Client: The target is an unannotated protein from an Actinomycetes bacterium, possibly a single domain of it: MGPHHLDTDHPWHQVERGEISFAQCREMTQQLLAQAGVTPPARSPKESTSARSSFAFELNDDMVAFIHDLRSADIPTAILTNNVREFRQWWWPLLDFDALFTTIVDSHEVGMRKPDPAIYHLTLDRLGVSAARAAFLDDLHANVVAASAVGLHGIHVEPDSMPAIQHARTLAGLA

The starting design is a 78-residue minibinder: SMELLHEELLGTFKNGDKLYVSNYKKGKRYYVIVRIKNEKGEVVAEASDSYVPTLMKPYATMEEIIDVALEAIKKYNQ

Modelled complex:
């Protein structure tokens, strides 16, 4: 699967762009399973309202600590996330996002998702910085490559996020 | 050792075999594992994928779940 398949007509990509609802995406995926001979359970599984669902969110504590360091140094920060409307209520309580981030770019709100170049440009415009003065950290290689192609300093985050954090700290002039 | 975060029945085949999704964590890495189990509870096919979140991410996206499920089903039917 090449970079052009990473922003596609896949139902999940459609919901991340805000083109369909989570419920519509679930219906489409249930139809795919039915075509493969799988009948869903007689009663609905508990929706994403359960803390134990596949859609529950956890934080990367090392990255949270780094964000606090950036804000303490008065360095602008942004979130650029591929996400869905229905999930906002699950992750929004995890941090004081309004205090920690200059802007939050959520794919479903803007009709675009990573790695579409347009979403990186929108994020830079809202953050008020040029690409050459911004770093972009992401765990997905294709998203990092796309950011670099736009002119940002792309940094791939691996299972141990500390090397990526240190790289970003160096670019930001922090110890 | 992997920590089980969540497990859910996705559906049942005509013959009674069952398709499950399980979410695990090992260190900073999150896994989605889809298993097909027969009536005795034995795993007869499985597939998996994994990722590392930058700041935050769900245990698995619907894209990850369905893609891994279809791969497990492909193996099951071989």
């Amino acid at each position: 699967m090449g970079p052009h398949h990473l922003d596609t007509d896949h139902p999940w990509h459609q919901v991340e762009r805000g083109e369909i609802s989570f419920a519509q995406c679930r219906e489409m995926t249930q139809q795919l399973l039915a075509q493969a001979g799988v009948t869903p359970p007689a009663r609905s599984p508990k929706e994403s309202t359960s803390a134990r669902s596949s859609f529950a969110f956890e934080l990367n504590d090392d990255m949270v600590a780094f964000i606090h360091d950036l804000r303490s140094a008065d360095i602008p920060t942004a979130i650029l996330t591929n996400n869905v409307r229905e999930f906002r209520q699950w992750w929004w309580p995890l941090l004081d996002f309004d205090a920690l981030f200059t802007t939050i770019v959520d794919s479903h709100e803007v009709g675009m998702r990573k790695p579409d170049p347009a979403i990186y440009h929108l994020t830079l415009d809202r953050l008020g910085v040029s690409a050459a003065r911004a770093a972009f950290l992401d765990d997905l290689h294709a998203n990092v490559v796309a950011a670099s192609a736009v002119g940002l300093h792309g940094i791939h985050v691996e299972p141990d996020s500390m090397p990526a954090i240190q790289h970003a700290r160096t670019l930001a002039g922090l110890a | 050792s992997m920590e089980l975060l969540h497990e859910e029945l996705l559906g049942t085949f005509k013959n009674g075999d069952k398709l499950y999704v399980s979410n695990y964590k090992k260190g900073k890495r999150y896994y989605v594992i889809v298993r097909i189990k027969n009536e005795k509870g034995e795993v007869v096919a499985e597939a998996s994928d994994s990722y590392v979140p930058t700041l935050m991410k769900p245990y698995a996206t619907m894209e990850e779940i369905i893609d891994v499920a279809l791969e497990a089903i492909k193996k099951y039917n071989q």

How does it sit?

Consultant: All structures and binding effects here are computed, not measured. The binder's first strand pairs backbones with target T39. Its long loop, V52 to T61, follows the target's S54 to N60 stretch and sets L55 and M56 against hydrophobic side chains. Its helix lies along target W12, R26, T29, L33 and A36.

Client: What does E8R+L19A do?

Consultant: The modelled interaction gets weaker. On the binder's second strand, L19 rests against target V38, which alanine no longer reaches. On the first strand, E8 only grazes target S54, and arginine finds no lasting partner. Lost hydrophobic contact is a plausible cost, though either change could be responsible.

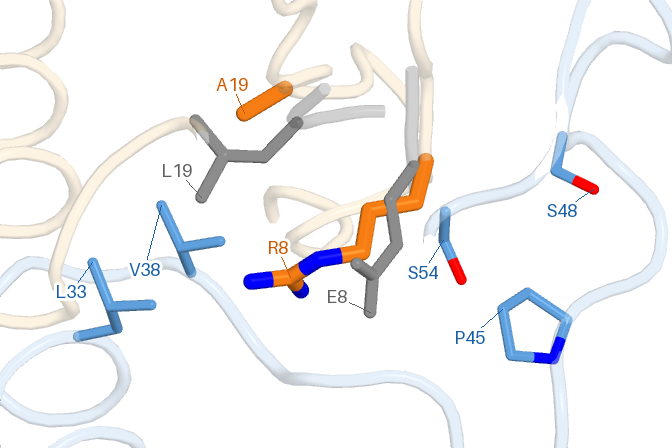
L19A and E8R near target V38 and S54, with old side chains gray, new ones orange and target residues blue. Only one of the repeated predictions is pictured each time, with dashes for its possible hydrogen bonds; the description keeps to bonds found in a majority of the models.

Client: And F13L+P53M+P58S?

Consultant: This variant scores above the start and becomes the incumbent. First-strand L13 keeps the contact with target V38 and adds G37. In the loop, M53 trades proline's backbone hydrogen bond to target N60 for packing along E58, L59 and N60. S58 gives up target F55 but keeps F57 and hydrogen-bonds to the S54 backbone. Binder K57 also pairs backbones with target E58. Removing the prolines may let the loop fit better, but no change is isolated.

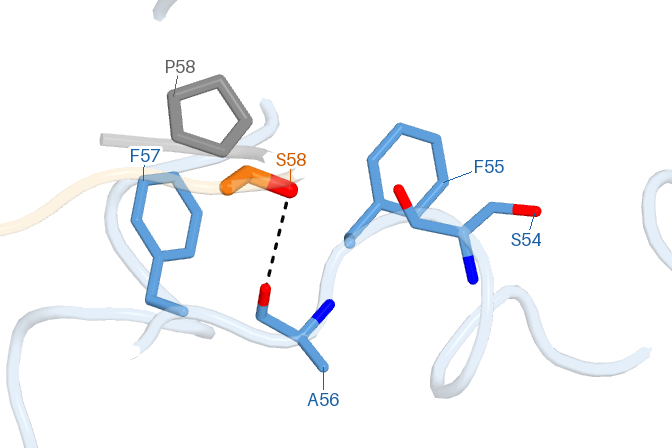
P58S beside target S54, F55, A56 and F57.

Client: How does G11N+Y30G+I66F fare?

Consultant: It scores far below the incumbent, with no reliable placement on the target. In the incumbent, first-strand G11 skims target V38 to P41, third-strand Y30 hydrogen-bonds to E58, and helical I66 nestles against T29, L32 and L33. Larger residues at 11 and 66 might crowd the interface, while glycine might destabilize the strand.

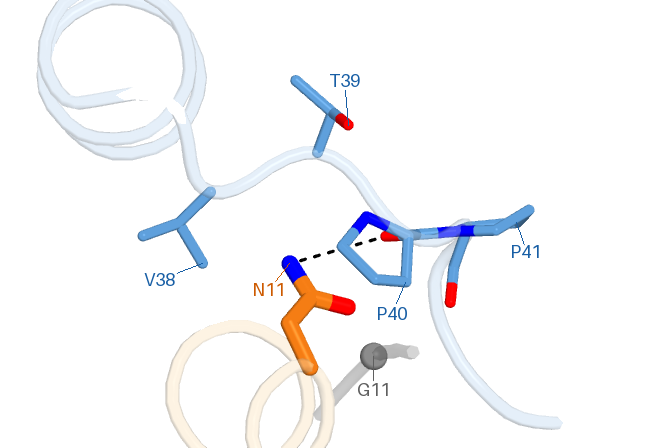
G11N beside target V38, T39, P40 and P41.

Client: What about E7D+Y30F?

Consultant: The modelled interaction is essentially unchanged, so the incumbent stays. Neither acid at first-strand position 7 engages the target. F30 still leans on target E58 without tyrosine's hydrogen bond, which suggests the hydroxyl is dispensable.

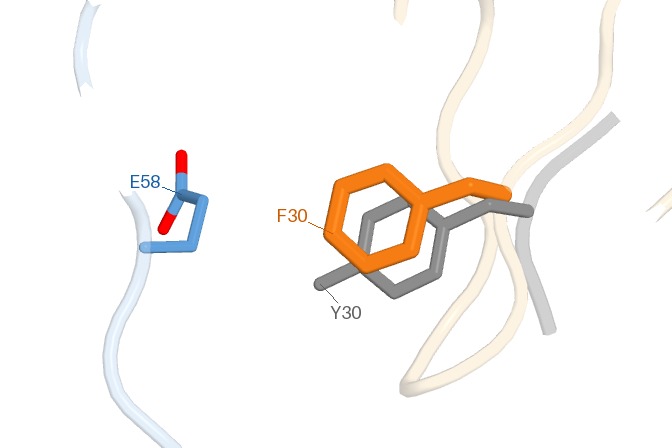
Y30F next to target E58.

Client: And S58G+M62E?

Consultant: It scores level with the incumbent and is not kept. Glycine loses the loop's hydrogen bond to target S54 and most contact with F57. On the helix, M62 touches target W12, F22, C25 and R26. Glutamate drops C25 but forms a salt bridge with R26 and a hydrogen bond to T29. A gain may be offsetting a loss, or both may matter little.

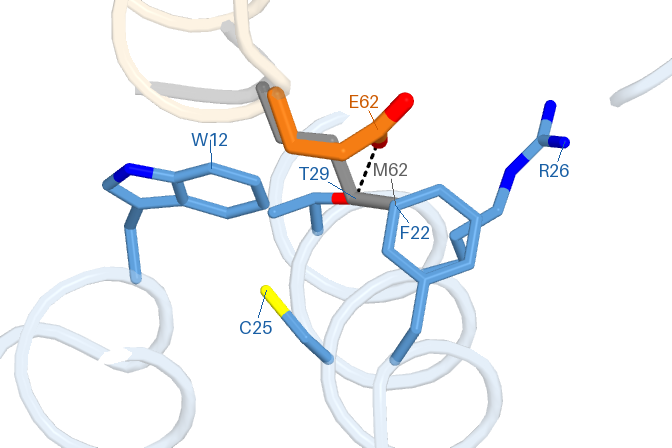
M62E among target W12, F22, C25, R26 and T29.

Client: What happens with M53H+T54N?

Consultant: The predicted interaction weakens. In the loop, histidine keeps only target N60 of methionine's partners. T54 hydrogen-bonds to both the side chain and backbone of target D139, whereas asparagine merely rests against it and bonds to the L137 backbone. Threonine's short hydroxyl-bearing side chain may suit this spot better, though the lost packing at 53 could also explain it.

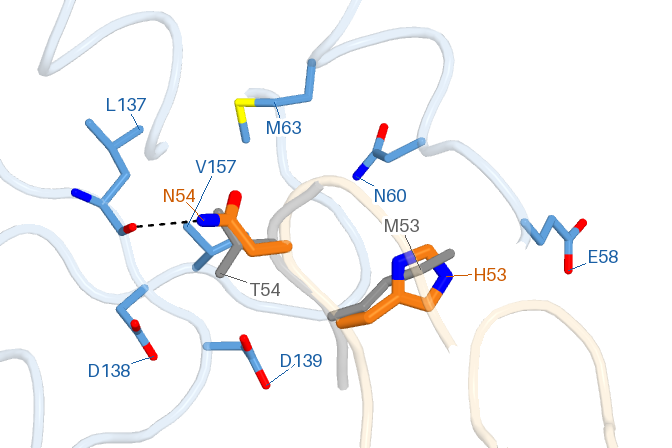
T54N and M53H near target E58, N60, L137 and D139.

Client: How about Y59L+M62D?

Consultant: This pair scores above the incumbent and takes its place. Loop residue Y59 by now only brushes target S54 and A56, while leucine settles against F55. Binder D62 keeps target W12, forms salt bridges with R26 and R52, and hydrogen-bonds to T29. Binder E8 also pairs with R26. An acid suits these arginines, but the glutamate variant brought no net gain, so charge alone may not explain the result.

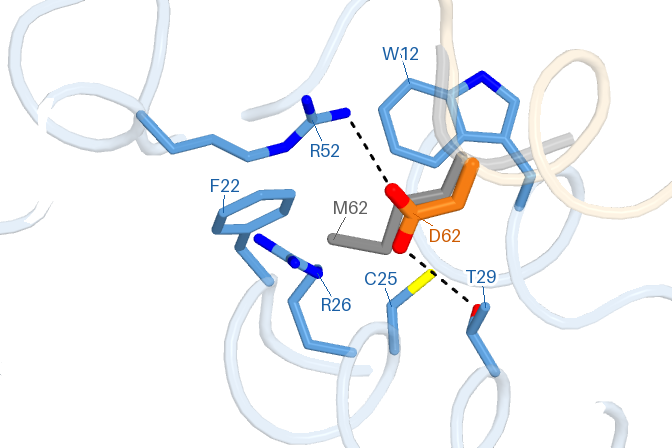
M62D with target W12, R26, T29 and R52.

Client: And G11T+L59F+E63I?

Consultant: The variant falls far below the incumbent, and no dependable bound arrangement emerges. Isoleucine cannot make the hydrogen bond from helical E63 to target H13, and phenylalanine adds bulk where L59 meets target F55. Both variants that enlarge G11 lose their placement, hinting at tight space beside target V38 to P41, but both carry other changes.

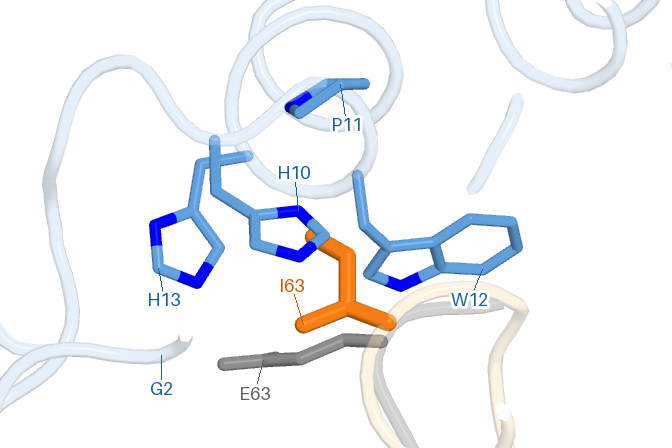
E63I near target H10, W12 and H13, with the variant laid onto the earlier design's pose.

Client: What does T12D+Y30M give?

Consultant: The modelled interaction holds steady, and the incumbent remains. First-strand position 12 bonds to target T39 through its backbone, which aspartate does just as threonine does. M30 hardly reaches target E58, again suggesting that the tyrosine's hydrogen bond is optional.

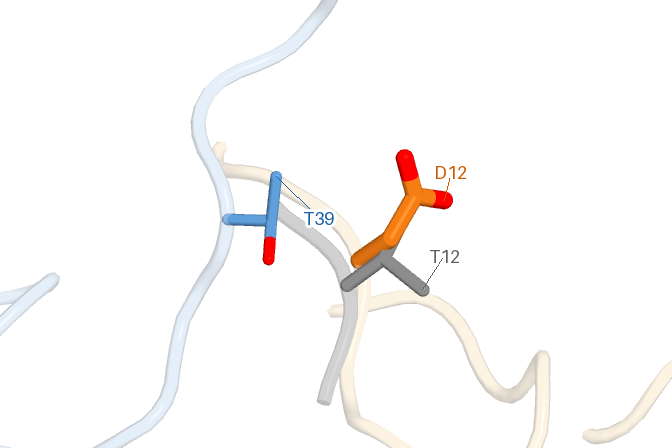
T12D opposite target T39.

Client: And L55R+D67M?

Consultant: It scores far below the incumbent, without a trustworthy position on the target. Loop residue L55 pairs backbones with target N60 and tucks against M63, I67 and I79. Burying a charge in that hydrophobic pocket is the likelier problem, since helical D67 only grazes the target's N-terminus.

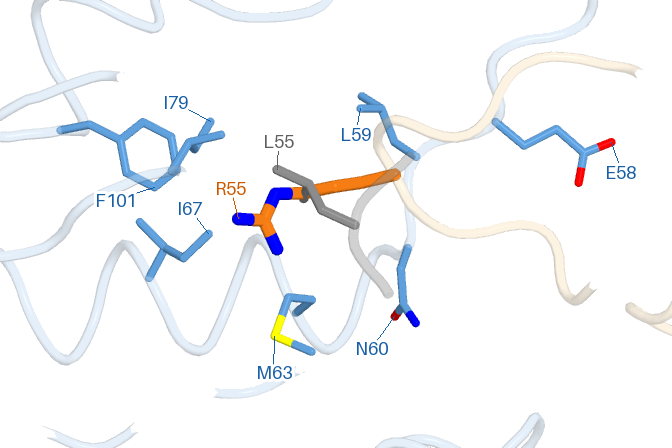
L55R among target N60, M63, I67, I79 and F101.

Client: What about K57R+I66L?

Consultant: The modelled interaction gets stronger, making this the new incumbent. Loop residue R57 keeps lysine's backbone pairing with target E58. On the helix, I66 at this stage touches only target L32, while leucine reaches L33 too. Binder D62 loses its hydrogen bond to T29. Leucine's shape and helix preference may help, but arginine could contribute.

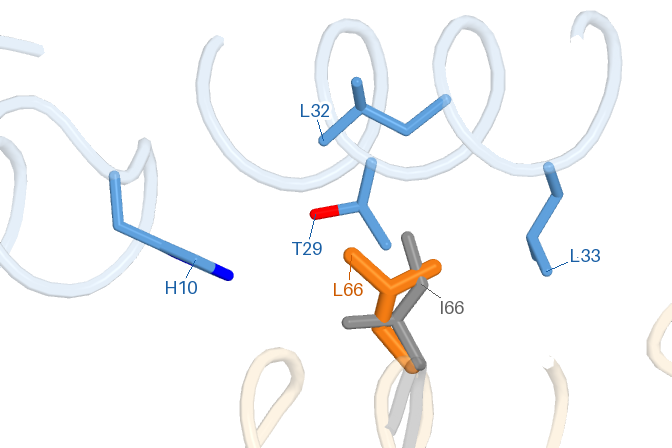
I66L facing target T29, L32 and L33.

Client: And L70Y?

Consultant: It scores above the incumbent and is carried forward, with the credit going to this one change. L70, further along the helix, scarcely meets target A36, whereas tyrosine lies against it. Binder L10 gains target L33, and L66 and D62 both regain T29. The ring probably helps seat the whole helix.

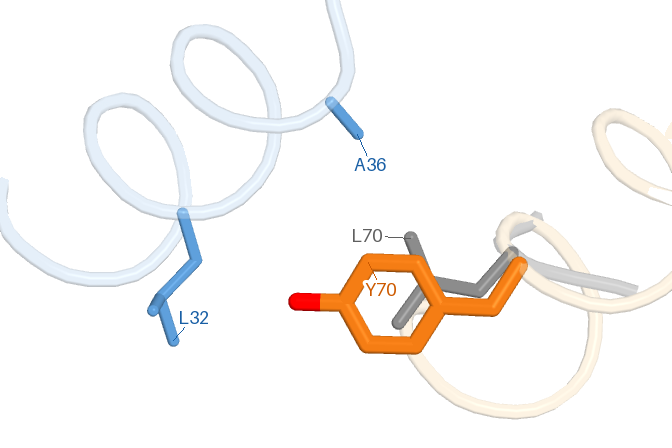
L70Y beside target L32 and A36.

Client: How does E8K+M56R do?

Consultant: The predicted interaction becomes much weaker. E8 has a salt bridge with target R26, and lysine instead puts positive charge near R26 and R52. Loop residue M56 lies against target F57 and W91, which arginine abandons for a backbone pairing with E58. Binder V52 and M53 lose contacts too. Repulsion and lost hydrophobic packing could both contribute.

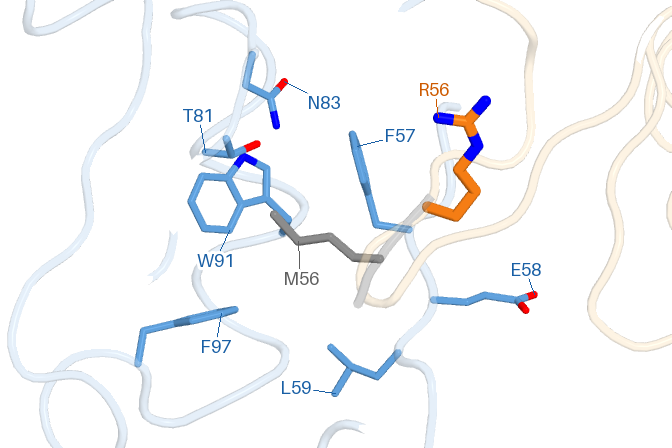
M56R near target F57, E58, W91 and F97.

Client: And H6V+L19Y?

Consultant: That lands far below the incumbent. First-strand H6 rests on target T49 and hydrogen-bonds to its backbone, while valine cannot make that bond and only skims A51. Y19 keeps leucine's contact with target V38. Binder S58 and L59 both lose target S54, so histidine may help hold this target segment, although tyrosine's bulk is not ruled out.

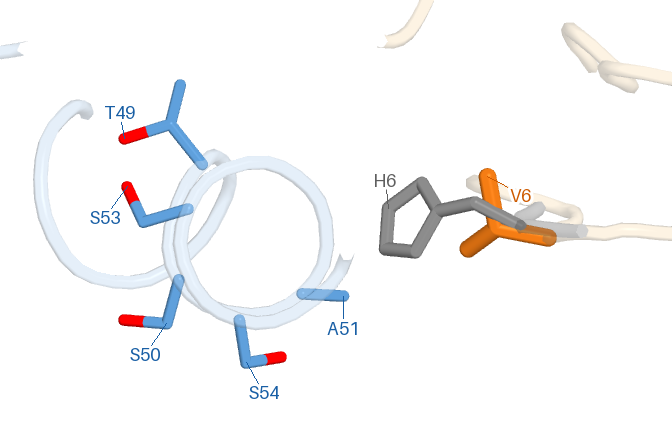
H6V near target T49, A51 and S54.

Client: What about L19M alone?

Consultant: It scores on a par with the incumbent and is not adopted. Methionine covers target V38 as leucine does, and binder I73 gains contact there too. A flexible hydrophobic side chain of similar size seems an adequate substitute.

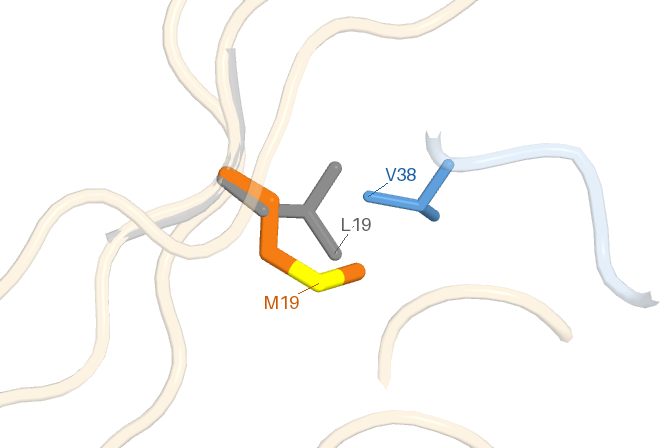
L19M against target V38.

Client: And R57F+Y70F?

Consultant: The modelled interaction gets far weaker. Binder F57 keeps the backbone pairing and spreads over target E58, L59 and N60, while binder M53 loses E58 and L59, and V52 loses D139. F70 retains target A36 and adds L32. The ring at 57 may displace M53, but the missing hydroxyl at 70 could matter, and the contacts don't fully explain so large a drop.

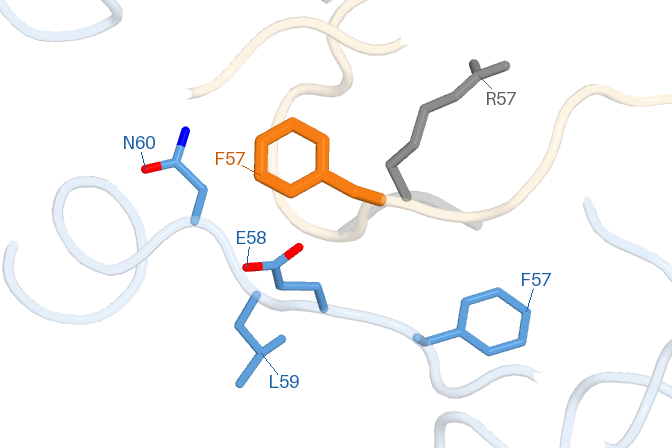
R57F alongside target F57, E58, L59 and N60.

Client: Which design comes out best overall?

Consultant: The one carrying F13L+P53M+K57R+P58S+Y59L+M62D+I66L+L70Y. It scores far above the start, and its interface is predicted with confidence. Its sequence is: SMELLHEELLGTLKNGDKLYVSNYKKGKRYYVIVRIKNEKGEVVAEASDSYVMTLMRSLATDEEILDVAYEAIKKYNQ

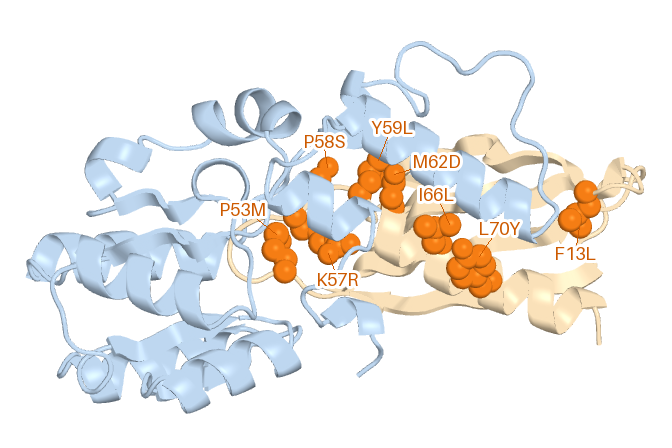
The final complex, with the target pale blue, the binder pale orange and side chains that differ from the start as orange spheres.

Client: So what does this target want from a binder?

Consultant: The predictions favor a loop that pairs backbones with target E58 and N60. It carries threonine at 54 for target D139, leucine at 55 for the M63, I67 and I79 pocket, and methionine at 56 for F57 and W91, supported by M53, R57, S58 and L59.

They also favor acids at binder positions 8 and 62 near target R26, and E63 for target H13. Leucine at 66 and tyrosine at 70 cover the target's L32 to A36 surface. On the strands, they favor H6 for target T49 and leucine or methionine at 19 for V38, while positions 7, 12 and 30 tolerate the changes tried.

They disfavor positive charge at binder positions 8, 55 and 56, and possibly a side chain at 11 or an aromatic ring at 57. Those cautions come from combined changes, so each remains an inference.